Biochemist: The target is deoxyribose-phosphate aldolase, possibly just one domain of it: MHDKGITTAAVCVYPARVCDAVKALKAAGCDIPVASVATGFPAGQTHLKTRLEEIRLAVEDGATEIDVVINRTLVLTGQWKALYDEIRQFRKACGEAHLKTILATGELGSLTNVYKASMIAMMAGRL

The starting design is an 81-residue minibinder: DPDIDFLDIIEFEADGQTYRAEIYRGKRRAQLFVFVFPADEDGEYDDDDLADIVFVPAPPKSATFTVTLDGDDVTLHWVEN

Modelled complex:
């Protein structure tokens, strides 16, 4: 895109589209990064090992940003250590790719839960 | 996203194991976040090896809080420098 007043920060796609998105942007001479949702977006209700492999494959295919969803049950049941550990594994699976943690804030039960989950996601997501 | 400030690291021992507690203050709500990690013999710890998380609501310049390690409670007293 060559528009002086407008830029696109990233193109975000489902994991199966990453390879195609990278190819299309390259063919268009566009240097916009490709982001992928992962970890069973939007519900996040598949097995952890599958969610981790989804990250790894998206990164392998050329995504440089990964938007993950959390297991919201961990928040709703106050399993904060488990939430931290899950996000640490996402961080590690991303390697050098940027990690963005999607909190479905309306689904977390309270503003206190949103705040706690946000702080844990920030800390667990650090390199 | 919430903003936090790093405040302190305190070390303590339980059952012959050294632990490090990283203490943060949340800026949007007056609250401490304490992340507890086991430390090795050189005083190093691994972000992947979290032992406990403690939330301390509305703290002043000091806090007393309980960390749970393998089902055992350890009470810590912290004073901000």
């Amino acid at each position: 895109m060559h528009d002086k007043g407008i830029t696109t920060a990233a193109v975000c796609v489902y994991p199966a589209r990453v390879c195609d998105a990278v190819k299309a942007l390259k063919a268009a001479g566009c240097d916009i990064p490709v982001a992928s949702v992962a970890t069973g977006f939007p519900a996040g209700q598949t097995h952890l090992k599958t969610r981790l492999e989804e990250i790894r494959l998206a990164v392998e295919d050329g995504a440089t940003e990964i938007d993950v969803v959390i297991n919201r049950t961990l928040v709703l049941t106050g399993q904060w250590k488990a939430l931290y550990d899950e996000i640490r594994q996402f961080r590690k699976a991303c390697g050098e790719a940027h990690l963005k943690t999607i909190l479905a804030t309306g689904e977390l039960g309270s503003l206190t839960n949103v705040y706690k989950a946000s702080m844990i996601a920030m800390m667990a997501g650090r390199l | 996203d919430p903003d936090i400030d790093f405040l302190d690291i305190i070390e303590f021992e339980a059952d012959g194991q050294t632990y490090r507690a990283e203490i943060y203050r949340g800026k949007r709500r007056a609250q401490l976040f304490v992340f507890v990690f086991p430390a090795d013999e050189d005083g190093e710890y691994d972000d992947d090896d979290l032992a406990d998380i403690v939330f301390v609501p509305a703290p002043p310049k000091s806090a007393t809080f309980t960390v749970t390690l393998d089902g055992d409670d350890v009470t810590l007293h912290w004073v901000e420098n």

Where do they meet?

Structural biologist: On a mostly helical surface of the target, where W80, Y84, Y115, M119, I120 and M123 offer hydrophobic packing alongside the basic K81, R88, K92, K116 and R126. The binder's strands present I4, Y24, F33, F35, F37, I53 and F55, while a loop supplies the acidic D47 and D48. All the structures and outcomes we discuss are computed, so they are plausible predictions that no measurement has confirmed. Each mutant is compared with the reference, meaning the best design so far.

Biochemist: Would you label F33W/D47E/I53R a gain, a loss or neutral for binding?

Structural biologist: A large predicted loss. In the reference, binder F33 lies against target Y115 and M119, D47 bonds with target Y84 and R126, and I53 covers target W80 and I120. The mutant cannot be placed reliably on the target. Arginine may be too polar for that hydrophobic patch, or tryptophan too bulky, but the three changes come together.

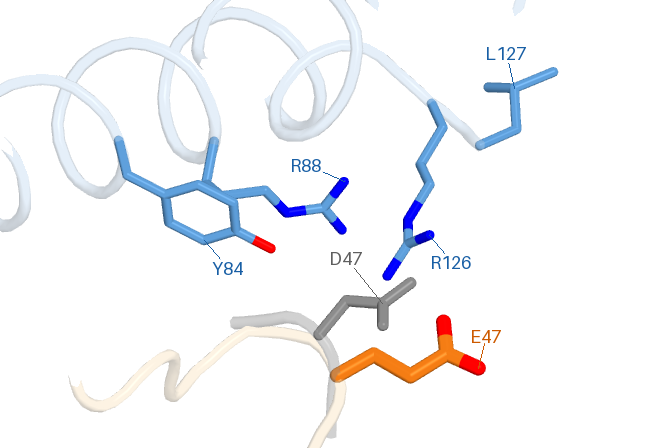
D47E, with the mutant laid onto the reference pose, showing the old side chain in gray, the new in orange, and target Y84, R88, R126 and L127 in blue. Only one of the repeated predictions is pictured each time, with dashes for its possible hydrogen bonds; the text counts only contacts that most of the models share.

Biochemist: Does I53V make it a weaker binder?

Structural biologist: No, predicted binding is about the same. Valine on the binder's fourth strand still reaches target W80 and I120, so the methyl group it lacks seems dispensable. The starting design remains the reference.

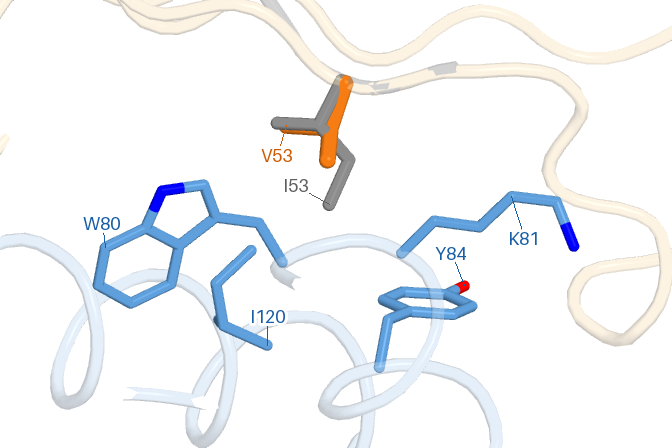
I53V beside target W80, K81, Y84 and I120.

Biochemist: Does D15N/L50P/E80R strengthen the hold on the target?

Structural biologist: No, modelled binding gets much weaker. Binder positions 15 and 80 make no lasting contact before or after. L50, in a binder loop, rests on target K81 and Y84, whereas proline keeps only Y84, and binder F37 loses its own contact with that tyrosine. Proline may distort the loop, though the other changes could matter too.

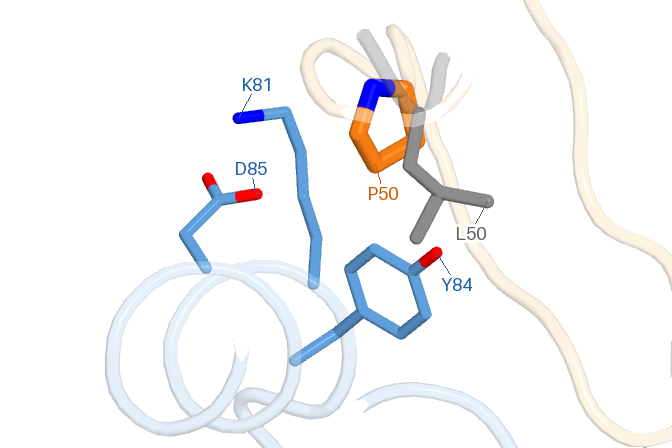
L50P near target K81, Y84 and D85.

Biochemist: Is the F33M mutant a stronger binder?

Structural biologist: No, it is expected to bind about as well. On the third strand, methionine keeps target M119 but gives up the ring's packing against target Y115. Binder G26 gains a backbone hydrogen bond to that tyrosine, which may compensate. The change is not carried forward.

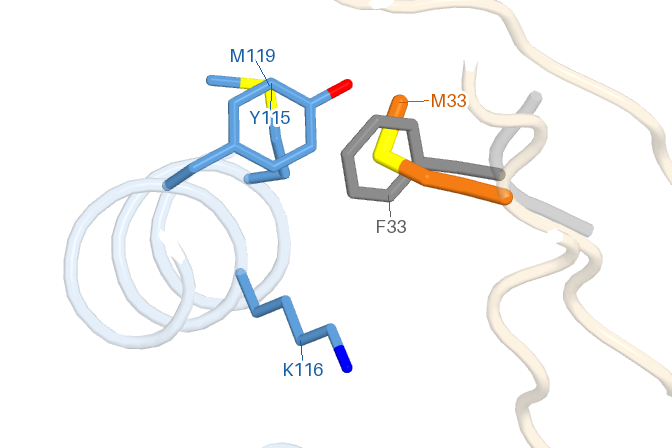
F33M with target Y115, K116 and M119.

Biochemist: What's the verdict on F35E/F37V/A51T?

Structural biologist: Unfavourable, with weaker predicted binding. Both third-strand phenylalanines lean on target Y84, and F35 also meets target M123. Glutamate instead pairs with target R126, valine makes no persistent contact, and position 51 only grazes target K81 either way. The new salt bridge apparently cannot make up for the lost aromatic packing.

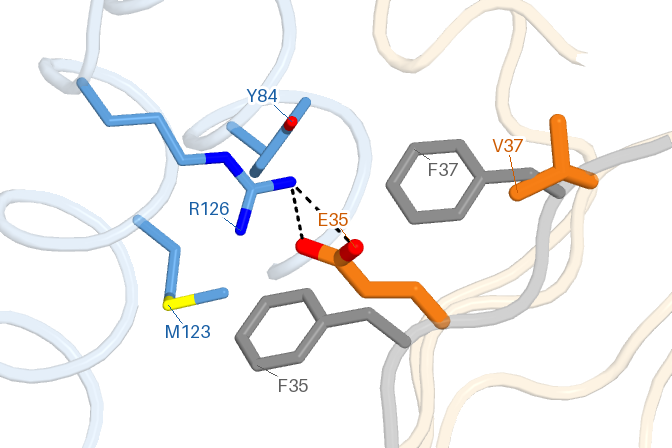
F35E/F37V facing target Y84, M123 and R126.

Biochemist: D47E/I53F/F55Y: keep or toss?

Structural biologist: Keep; predicted binding improves, and this becomes the reference. Binder E47 retains the backbone hydrogen bond to target Y84 and the salt bridge to R126. On the fourth strand, F53 adds target K116 to W80 and I120, while Y55 trades target W80 for T112 and stays against K116. The two rings may cover this patch more fully, including the lysine's hydrocarbon stem, but no single change can take the credit.

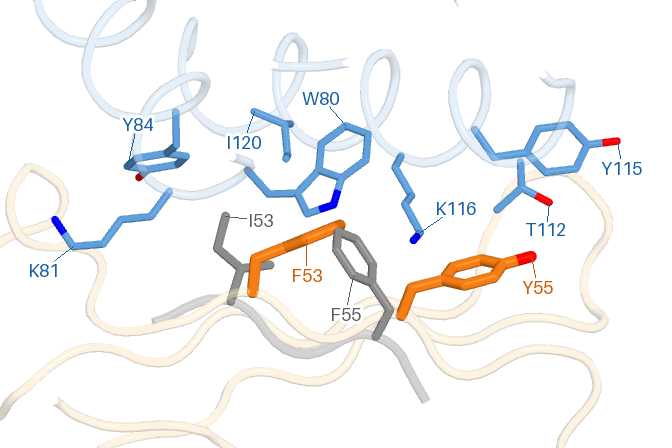
I53F/F55Y among target W80, K81, Y84, T112, Y115, K116 and I120.

Biochemist: Is Y55N a gain, a loss or neutral?

Structural biologist: A loss, and the prediction is a large one. Asparagine still touches target K116 and even hydrogen-bonds to it, but the tyrosine's contact with target T112 disappears. A broad ring seems more useful here than a polar bond that must compete with water.

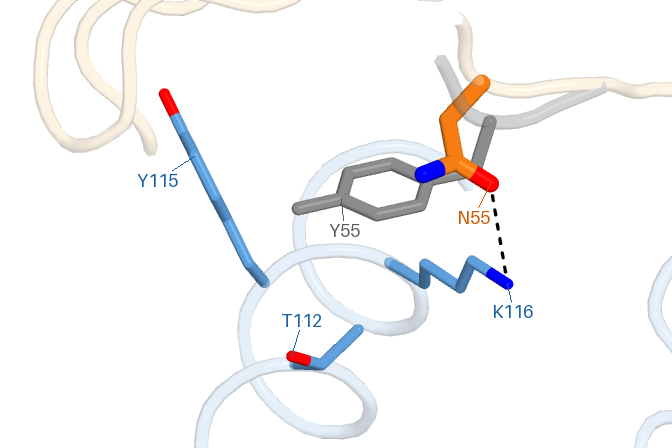
Y55N next to target T112, Y115 and K116.

Biochemist: Does I4P/Q31M/F33V weaken binding?

Structural biologist: Yes, it is computed to be far weaker. Binder I4, on the first strand, sits against target M119 and M122, and proline loses both. Position 31 gives up a glancing touch on target Y115, and valine at 33 keeps target M119 without Y115. Reduced hydrophobic coverage is a likely cause, and proline, lacking a backbone amide hydrogen, may also unsettle the strand.

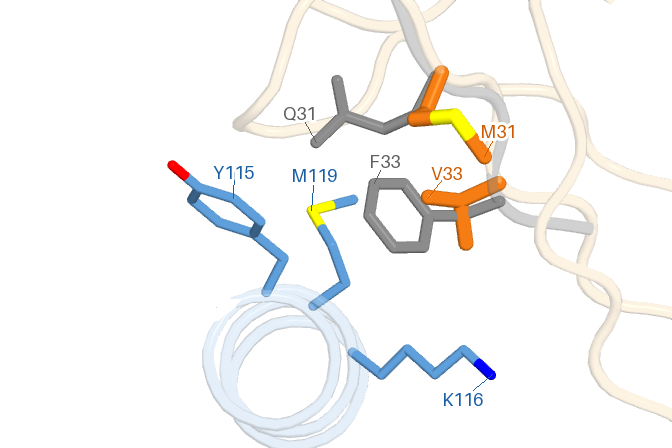
Q31M/F33V alongside target Y115, K116 and M119.

Biochemist: Does D48S/L50A/F53L tighten the binder's grip?

Structural biologist: No, predicted binding gets much weaker. In the reference, binder D48 forms salt bridges with target R88 and K92, L50 meets target Y84, and F53 spans target W80, K116 and I120. No dependable bound arrangement emerges for the mutant. Removing a charge while shrinking two hydrophobic side chains probably takes away too much at once.

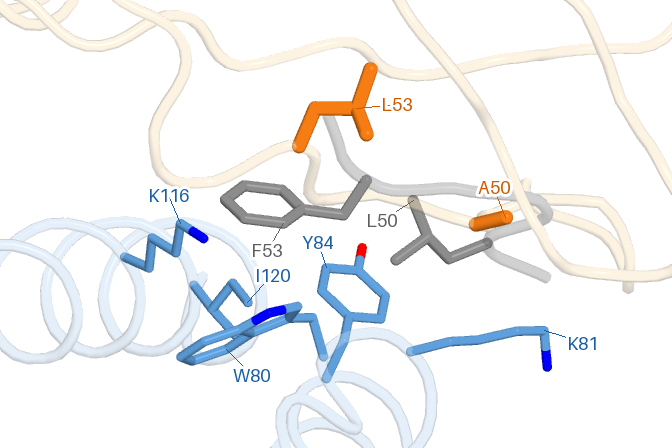
L50A/F53L, with the mutant laid onto the reference pose, near target W80, K81, Y84, K116 and I120.

Biochemist: Is R28N/Q31L/E47T a stronger binder?

Structural biologist: No, it is modelled as weaker. R28, in a binder loop, lies against target Y115 and hydrogen-bonds to it, while asparagine hardly reaches it. Position 31 stays marginal. Threonine at 47 preserves the backbone bond to target Y84 but has no charge to pair with target R126. Either loss could contribute.

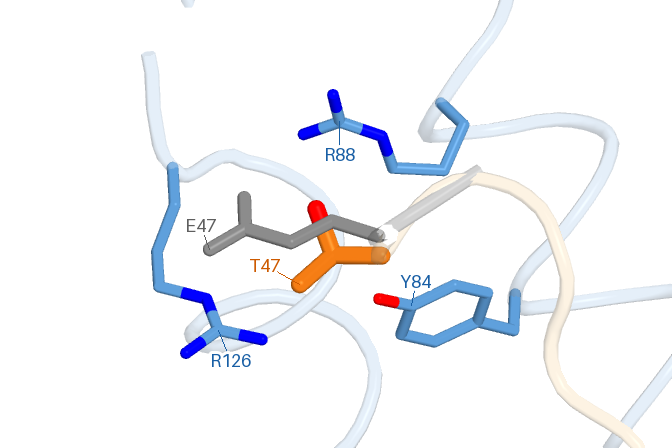
E47T with target Y84, R88 and R126.

Biochemist: What's the verdict on Y55A?

Structural biologist: Unfavourable: binding is expected to weaken. Alanine keeps contact with target K116 and loses T112, as asparagine does, which again suggests that the ring's reach matters. The penalty is smaller than with asparagine, perhaps because alanine has no polar side chain to strip of water.

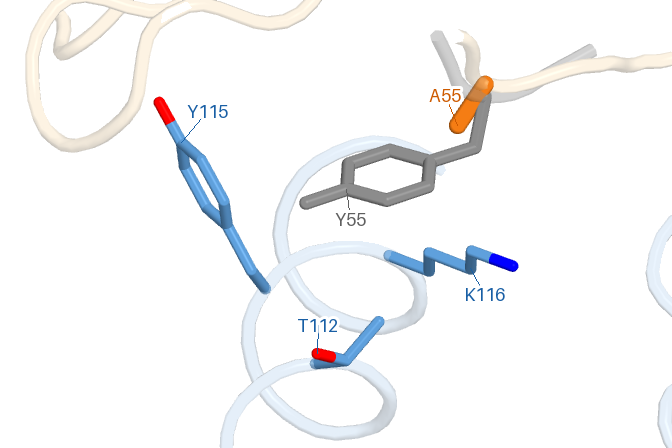
Y55A beside target T112, Y115 and K116.

Biochemist: Is A51L one to keep or to toss?

Structural biologist: Keep; computed binding improves, making this the reference. Like alanine, leucine on the fourth strand only brushes target K81, and the one contact gained is elsewhere, between binder P2 and target S118. The contacts don't really explain the improvement.

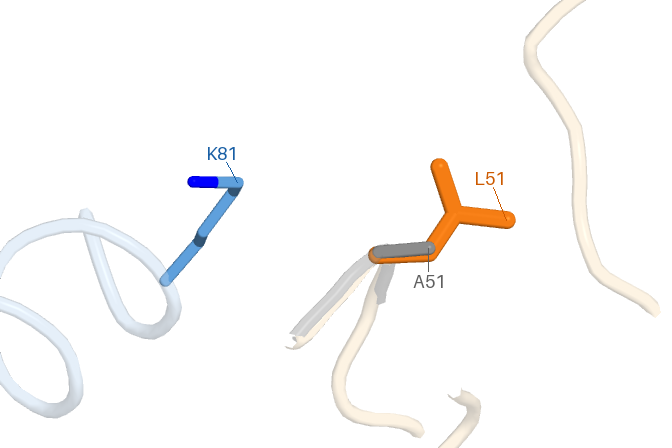
A51L near target K81.

Biochemist: How would you label D3P/R29M/E47D: gain, loss or neutral?

Structural biologist: Neutral in the prediction, so the reference stays. Binder P3 picks up target M122, while P2 lets go of target S118. Methionine at loop position 29 rests on target Y115 as arginine does. Binder E47 pairs with target R88 in this reference, and aspartate preserves both that bridge and the backbone bond to Y84, so either acid seems workable.

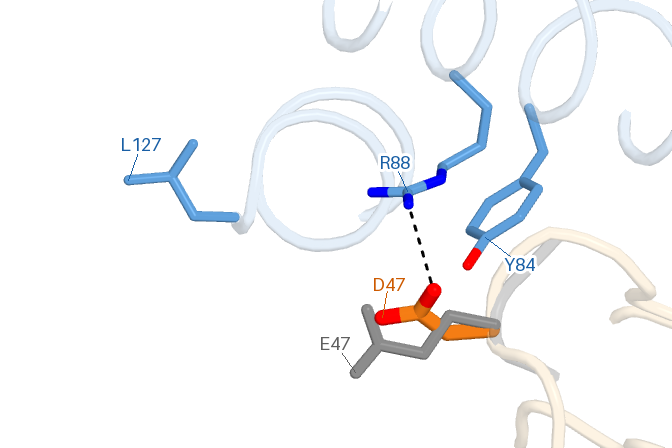
E47D alongside target Y84, R88 and L127.

Biochemist: Does D3P alone make a weaker binder?

Structural biologist: Yes, it is predicted to be weaker. Neither residue at this first-strand position holds a target contact here, and binder L50 gains a backbone hydrogen bond to target K81, so the contacts leave the loss unexplained. Proline may strain the strand in a way that is offset in the previous mutant.

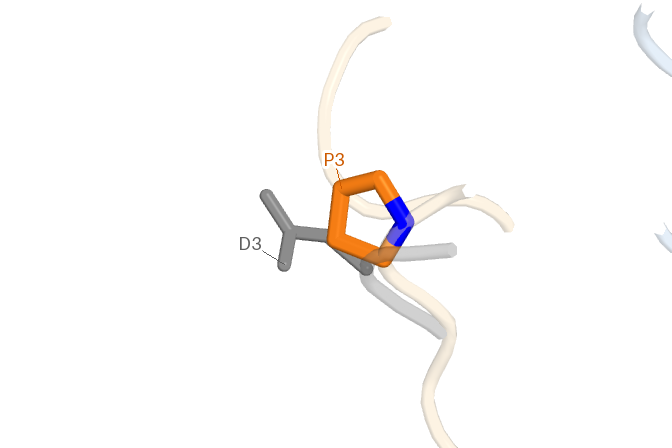
D3P, with no target residue close enough to be drawn.

Biochemist: Does F35I strengthen the hold?

Structural biologist: No, modelled binding falls sharply. From the third strand, binder F35 reaches target Y84, M119, I120 and M123, while isoleucine retains only M123. Being hydrophobic is apparently not enough, and spanning these residues probably takes a long, flat ring.

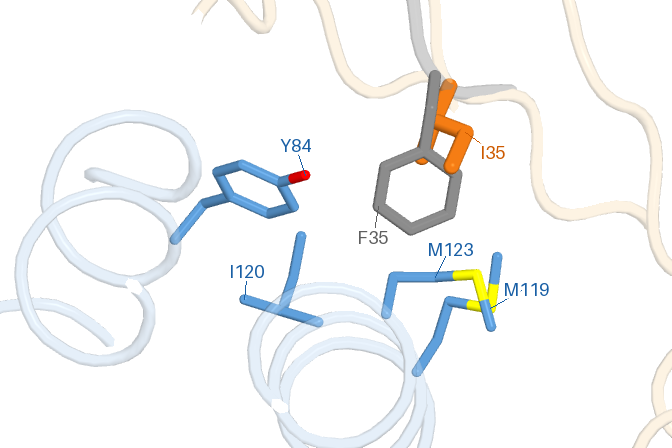
F35I among target Y84, M119, I120 and M123.

Biochemist: Is the Q31E/E47D/F53I mutant stronger?

Structural biologist: No, it is expected to bind far more weakly. Isoleucine at 53 keeps target W80 and I120 but loses K116. Binder D47 pairs with target R126 in place of R88, and position 31 still just skims target Y115. Since aspartate at 47 is tolerated in another mutant, I suspect the missing ring or the new charge at 31, though neither is isolated.

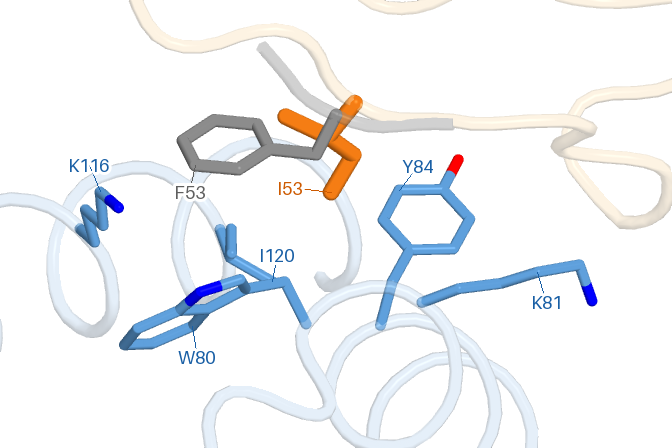
F53I facing target W80, K81, Y84, K116 and I120.

Biochemist: What's the verdict on F33M in this reference?

Structural biologist: Unfavourable, with much weaker predicted binding. Methionine again keeps target M119 and loses Y115, but this time binder G26 gains no hydrogen bond to that tyrosine. That may be why a change that is neutral in the starting design costs so much here. Tolerance in one background need not transfer to another.

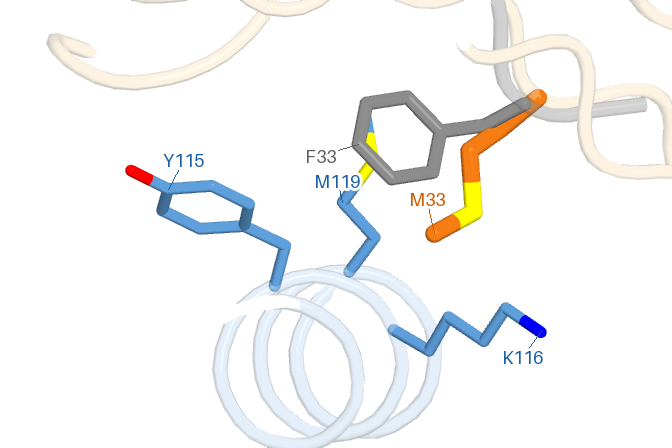
F33M next to target Y115, K116 and M119.

Biochemist: Which design comes out best overall?

Structural biologist: The one carrying D47E/A51L/I53F/F55Y, which has a confidently modelled interface and is predicted to bind better than the start: DPDIDFLDIIEFEADGQTYRAEIYRGKRRAQLFVFVFPADEDGEYDEDDLLDFVYVPAPPKSATFTVTLDGDDVTLHWVEN

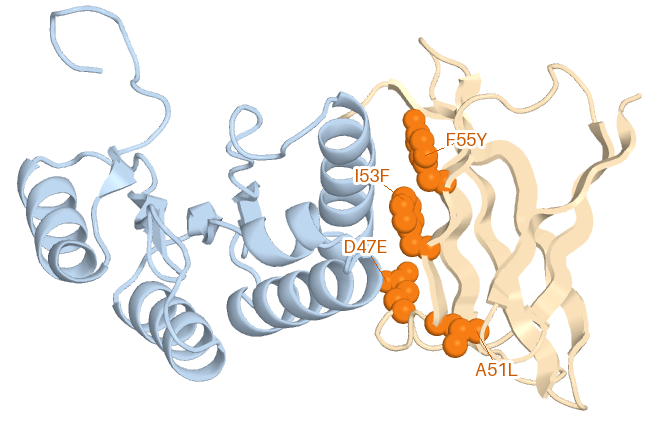
The whole final complex, with the target in pale blue, the binder in pale orange and the side chains that differ from the start as orange spheres.

Biochemist: So what does this target want from a binder?

Structural biologist: The predictions favour an aromatic strand face with an acidic loop beside it. On the binder, that means phenylalanine at 35 to span target Y84, M119, I120 and M123, phenylalanine at 33 for target Y115 and M119, and tyrosine at 55 for target T112 and K116. Single changes support those choices, as they do leucine at 51, whose role is unclear.

With less certainty, because the evidence comes from combined changes, they favour phenylalanine at 53 against target W80, K116 and I120, binder F37 and L50 around target Y84, and binder I4 against target M119 and M122. Acids at binder positions 47 and 48 complement the target's R88, K92 and R126.

They argue against shrinking the aromatic side chains or trading their packing for a hydrogen bond or salt bridge, and they suggest caution about neutralising the acidic loop or putting proline in the first strand or at position 50.